# Fitting a nanobody to LURP-one-related 6

A surface that mixes aromatic rings with charges of both signs poses a chemical problem: a binder must cover the oily parts without stranding the charges, which are costly to remove from water. The flowering-plant protein LURP-one-related 6 presents such a surface across its strands and loops. All structures and binding effects here come from evaluating computer models, and none is measured.

Target: MNNSIPVVSKIFCSSTPTMLMIRRRPIVVNGGGFVVTDLNHNVIFVIDGCGILGSKRELMVKDGEGEPILFVSRKVGIVQALSTRNKWNGYSMDYQGKDKLVFSLTDPKSCIATSTPMRIHIEPMRHCTNWDYEIGGSFADRDCRIIDCTGKTVAQMGKKDLIGGKDFYHVEVQAGYDQAFIIGVMAILDNINGESTRC

Starting nanobody: QVQLQESGGGLVQAGGSLRLSCAASGRTSGILRMGWFRQAPGTEREFVAAIFWSSGSTYYADSVKGRFTISIDKAKNTVYLQMNSLKPEDTAVYYCAASVLDSSGDLELYWGQGTQVTVSS

Numbering is sequential along each chain rather than by an antibody scheme. Every swap is made in the binder and compared with the baseline, the best design so far.

## Step 1: S103L and L107K

In the binder's CDR3, S103 grazes target V76, while L107 packs against target Y91 and D99 and makes a backbone hydrogen bond to Y91. The pair of swaps is predicted to reduce affinity. No reliable bound structure emerges. Placing charge against an aromatic ring may be costly, but either swap could be responsible.

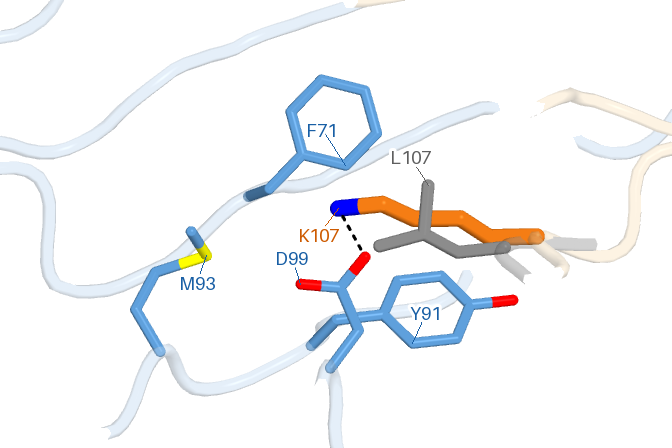
L107K beside target F71, Y91, M93 and D99, with the old side chain gray, the new one orange and target residues blue. These views use one predicted model apiece and draw its polar contacts as dashes; some don't hold up in repeat predictions, and the text doesn't count them.

## Step 2: D106G

Binder D106, in CDR3, forms a salt bridge with target K75. In the calculations, glycine appears to compromise binding. The binding position becomes uncertain, probably because glycine removes the charge pair and loosens the loop.

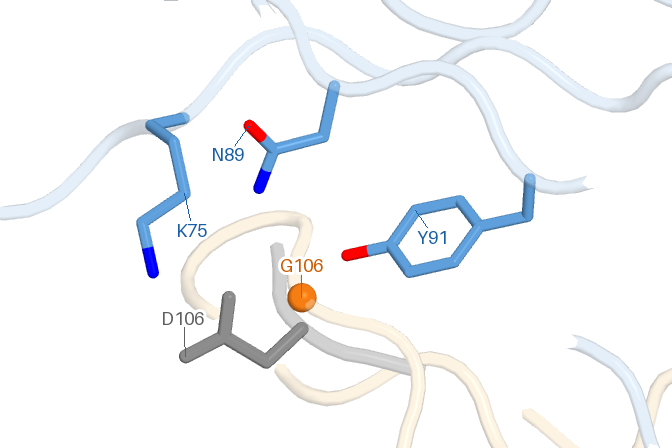
D106G beside target K75, N89 and Y91.

## Step 3: S54G and S99E

Binder S54, in CDR2, has no persistent target contact; binder S99, in CDR3, hydrogen-bonds to target D99. Under these swaps, predicted affinity moves downward. The complex cannot be modelled with confidence. Glutamate would plausibly repel D99, although this step alone cannot separate the swaps.

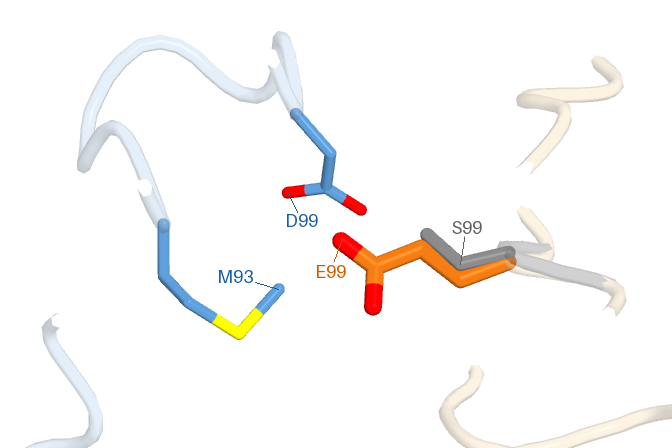
S99E near target M93 and D99, with the variant overlaid on the earlier design's pose.

## Step 4: L107S

This swap returns to the CDR3 leucine lying against target Y91 and D99. With serine there, the target is expected to find the nanobody a looser partner. No dependable structure results. Serine could still make the backbone hydrogen bond, so the likely loss is leucine's nonpolar bulk.

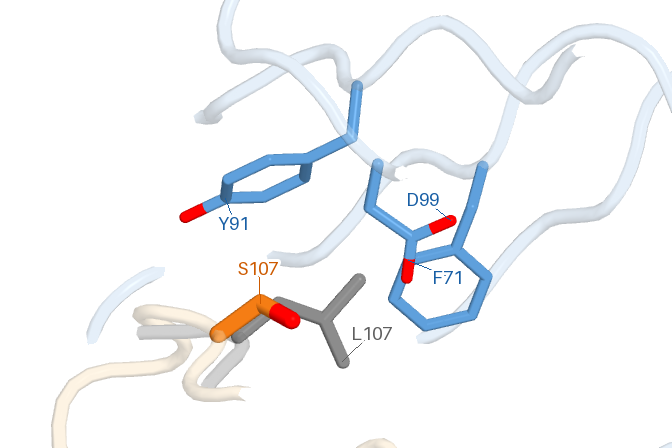
L107S beside target F71, Y91 and D99.

## Step 5: S54G

The CDR2 serine, which lacks steady contacts, now changes alone. The variant is predicted to bind more strongly and becomes the baseline. G54 only brushes target I52, while binder L101 gains packing on target S73. Glycine may let the loop settle more comfortably. The result also points to S99E as the liability in step 3.

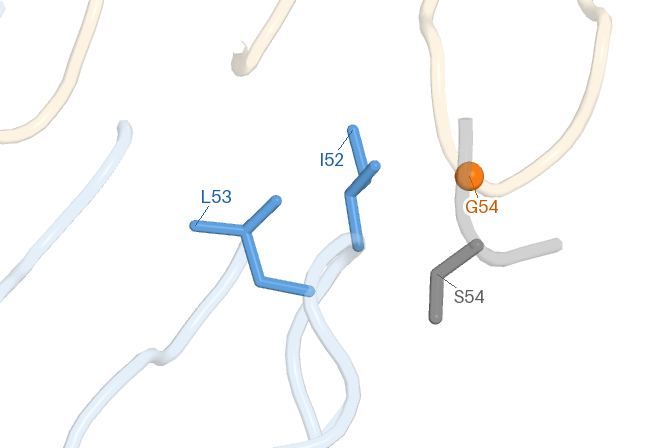
S54G near target I52 and L53.

## Step 6: D102L

Binder D102, in CDR3, makes no lasting contact with the target. Following the swap, the target is expected to be bound worse than by the baseline. The model finds no convincing arrangement, and contacts do not explain why. Aspartate may support the loop's shape or simply suit a position facing water.

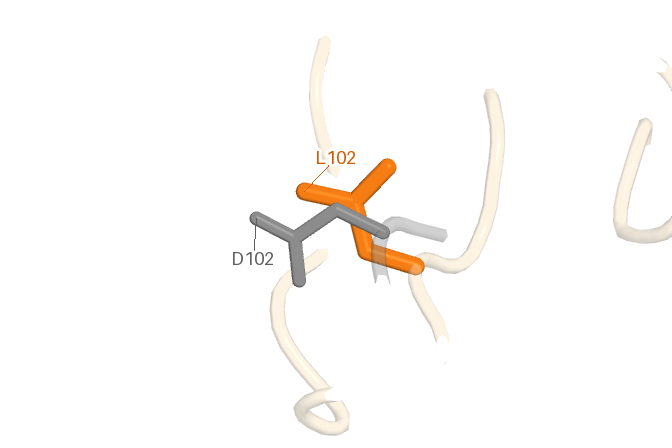
D102L, with no target residue close enough to be drawn.

## Step 7: R33E and F52Y

Binder R33, in CDR1, packs on target G97 and forms a salt bridge with target D99. Binder F52, in CDR2, rests on target P68 and M93. Together the swaps are predicted to reduce affinity sharply. No trustworthy complex remains. Charge reversal beside D99 is a likely cause, though tyrosine's added hydroxyl could also disturb a nonpolar contact.

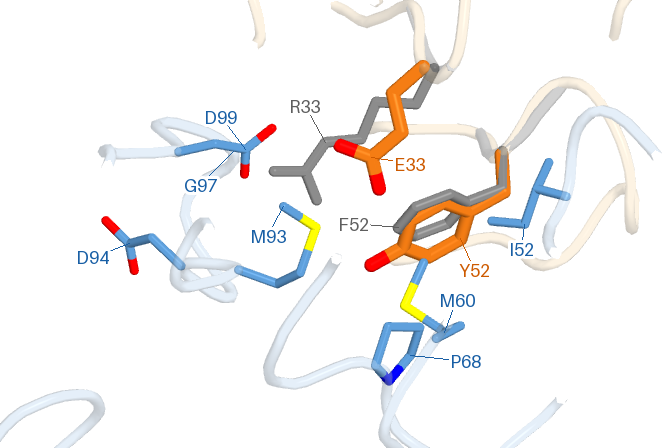
R33E and F52Y near target M60, P68, M93, G97 and D99, with the variant overlaid on the earlier design's pose.

## Step 8: L32R and S55G

Binder L32, in CDR1, lies against target F71 and M93; binder S55, in CDR2, has no regular partner. In the modelling, the swaps appear to compromise binding. The binder's placement is unresolved. Arginine may suit the oily patch poorly, but the glycine's contribution is unknown.

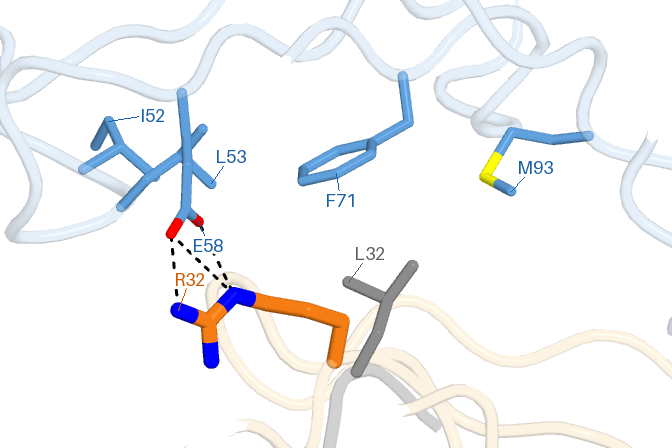
L32R near target L53, E58, F71 and M93.

## Step 9: G30L and W53F

Binder G30, in CDR1, skims target L53, and binder W53, in CDR2, holds no steady contact. Under these swaps, predicted affinity hardly moves, so the baseline stands. L30 now packs on target L53, while binder F53 remains unengaged. An added contact at the rim seems to offer little.

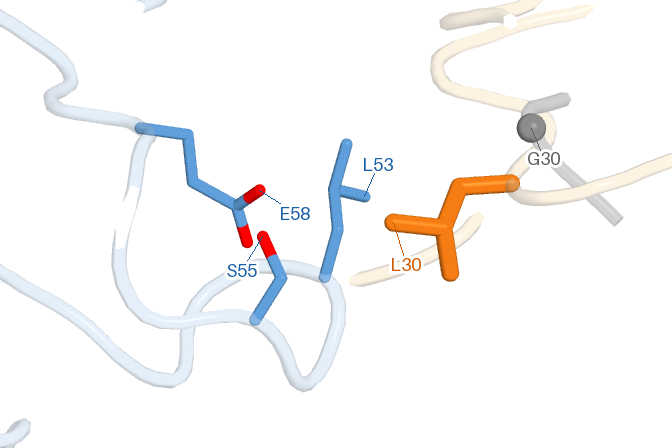
G30L near target L53, S55 and E58.

## Step 10: Y59K

Binder Y59, in CDR2, packs against target E67 and hydrogen-bonds to it. With lysine, the target is expected to find the nanobody a much tighter partner, and this variant becomes the baseline. K59 keeps the packing but not the hydrogen bond. Binder framework residues F37 and W111 gain contact with target K98, while binder L101 leaves target S73. Positive charge near acidic E67 probably helps, although no salt bridge appears in this model.

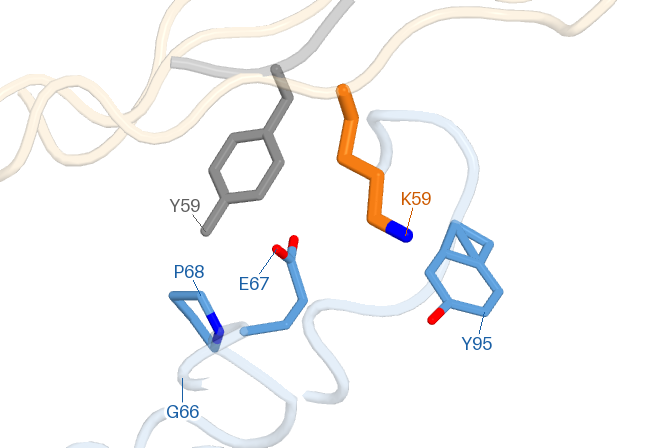
Y59K beside target G66, E67, P68 and Y95.

## Step 11: S104G and D106G

In the binder's CDR3, S104 shares a backbone-to-backbone hydrogen bond with target V76. Binder D106 packs and pairs with target K75 and now also hydrogen-bonds to target N89. The variant is predicted to bind far less strongly than the baseline.

G104 keeps the backbone bond, but G106 merely grazes target Y91. Binder L101 and W111 lose contact with target L53 and K98, respectively. Losing the aspartate is a likely cause, consistent with step 2, though a second glycine may add harmful flexibility.

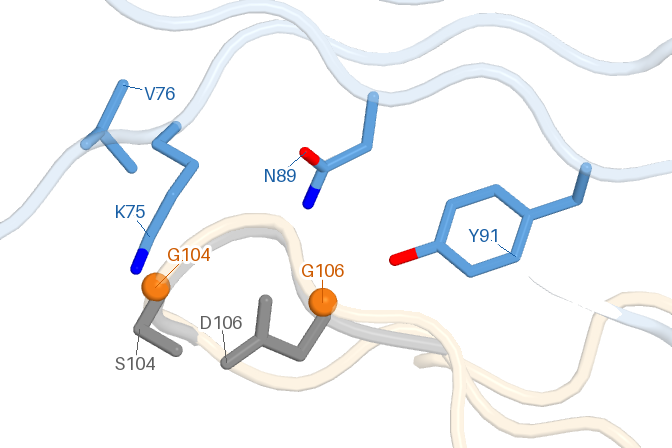
S104G and D106G beside target K75, V76, N89 and Y91.

## Step 12: R33K and S57H

Binder R33 still packs on target G97 and pairs with target D99, while binder S57, in CDR2, lightly touches target E67 and P68. Following these swaps, the target is expected to be bound better, and both are carried forward.

K33 keeps the salt bridge but gives up G97. H57 packs on E67 and P68 and hydrogen-bonds to E67. Binder F47 shifts from target G97 to Y95, binder F52 gains target M60 and Y95, and binder F37 and W111 release target K98. Histidine may fill space that serine leaves open, but neither swap is tested alone.

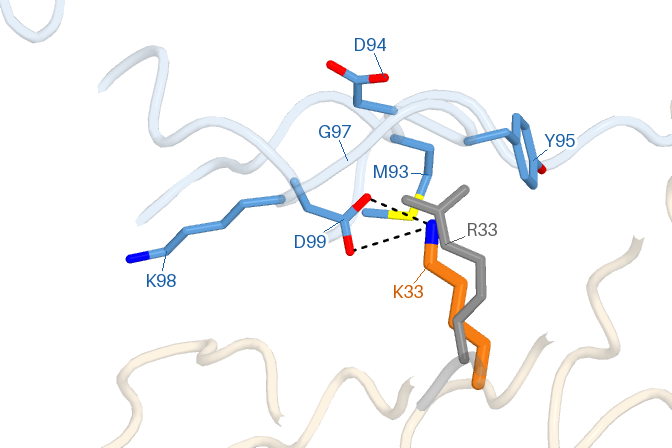
R33K beside target M93, Y95, G97 and D99.

## Step 13: L107W

Binder L107 now packs on target F71, Y91 and D99, with its backbone bond to Y91 intact. Tryptophan is predicted to reduce affinity greatly. W107 retains only packing on Y91. Binder S99 loses its hydrogen bond to target D99, and binder E108 its salt bridge with target K98. Alongside the lysine and serine variants, this suggests that the site needs a nonpolar side chain of moderate size.

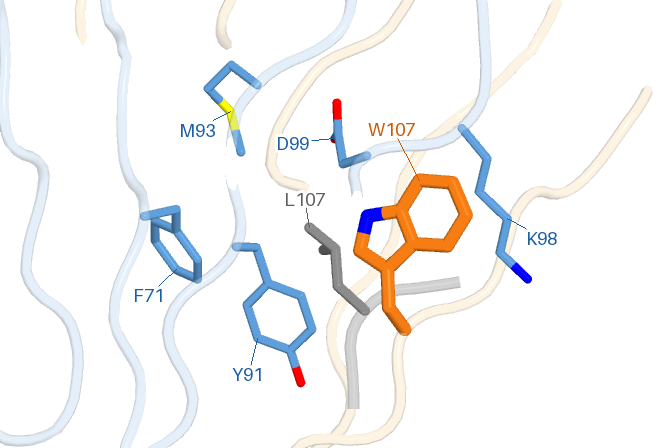
L107W beside target F71, Y91, K98 and D99.

## Step 14: G30S

Binder G30 has no consistent target contact in the current baseline. Serine appears neutral in the calculations and is not retained. It just reaches target E58. As in step 9, this CDR1 position seems tolerant and peripheral.

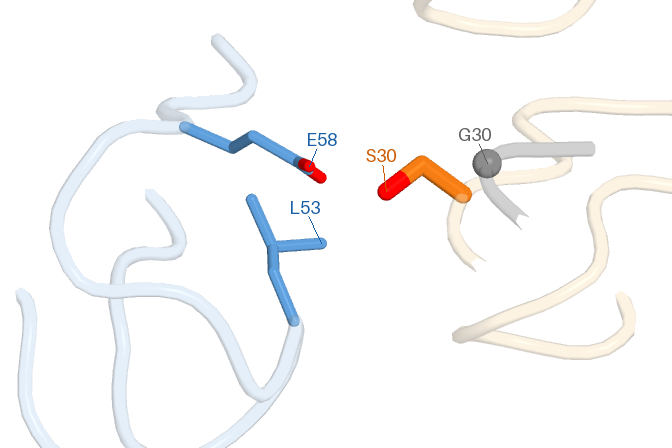
G30S near target L53 and E58.

## Step 15: K33Y

Binder K33 forms the CDR1 salt bridge with target D99. Under this swap, predicted affinity moves steeply downward, and the baseline stays. Y33 packs on target M93, Y95 and D99 and hydrogen-bonds to D99, but binder L101 loses target S73 and binder E108 loses its bridge to target K98. Extra packing apparently cannot replace the positive charge, and the ring may displace other contacts.

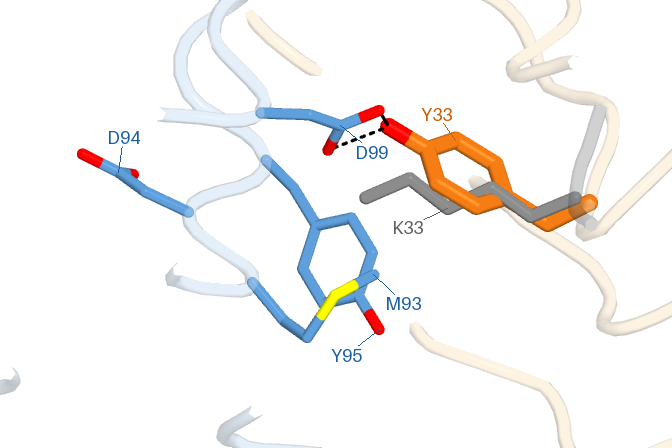
K33Y beside target M93, D94, Y95 and D99.

## What this target wants from a binder

The best design comes from step 12 and carries R33K, S54G, S57H and Y59K. Its interface is modelled with confidence, and it is predicted to bind far better than the starting nanobody.

Final nanobody: QVQLQESGGGLVQAGGSLRLSCAASGRTSGILKMGWFRQAPGTEREFVAAIFWGSGHTKYADSVKGRFTISIDKAKNTVYLQMNSLKPEDTAVYYCAASVLDSSGDLELYWGQGTQVTVSS

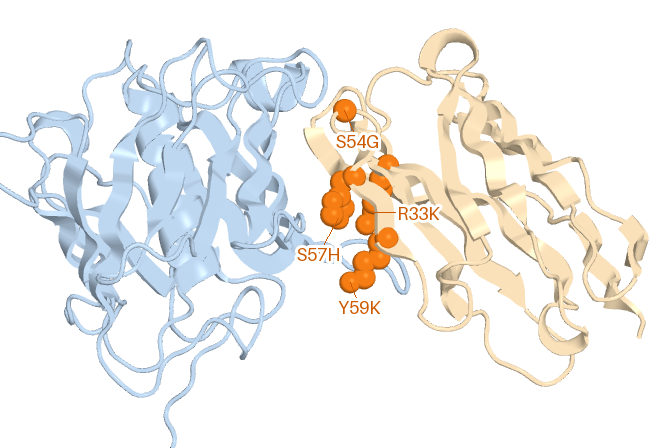
The final complex, with the target pale blue, the binder pale orange and side chains that differ from the start as orange spheres.

The predictions favor matched charges around a snug nonpolar center. Target D99 prefers lysine or arginine at binder position 33, with a small hydrogen-bonding serine at binder position 99. Target E67 suits binder K59, which forms a salt bridge in the final model, and binder H57. Target K75 pairs with binder D106, and target K98 with binder E108.

Binder L32, L101 and L107 cover target F71, with L107 also fitted against target Y91. Binder F52 covers target M60, P68, M93 and Y95. Backbone hydrogen bonds from binder S104, G105 and L107 fasten CDR3 to the target. Away from these contacts, the models favor glycine at binder position 54 and retaining D102, while position 30 offers little gain.

The predictions argue against placing acids beside target D99, removing the binder's charges at 33 or 106, and making position 107 smaller, bulkier or charged. New contacts seem most useful when they leave these existing partnerships intact.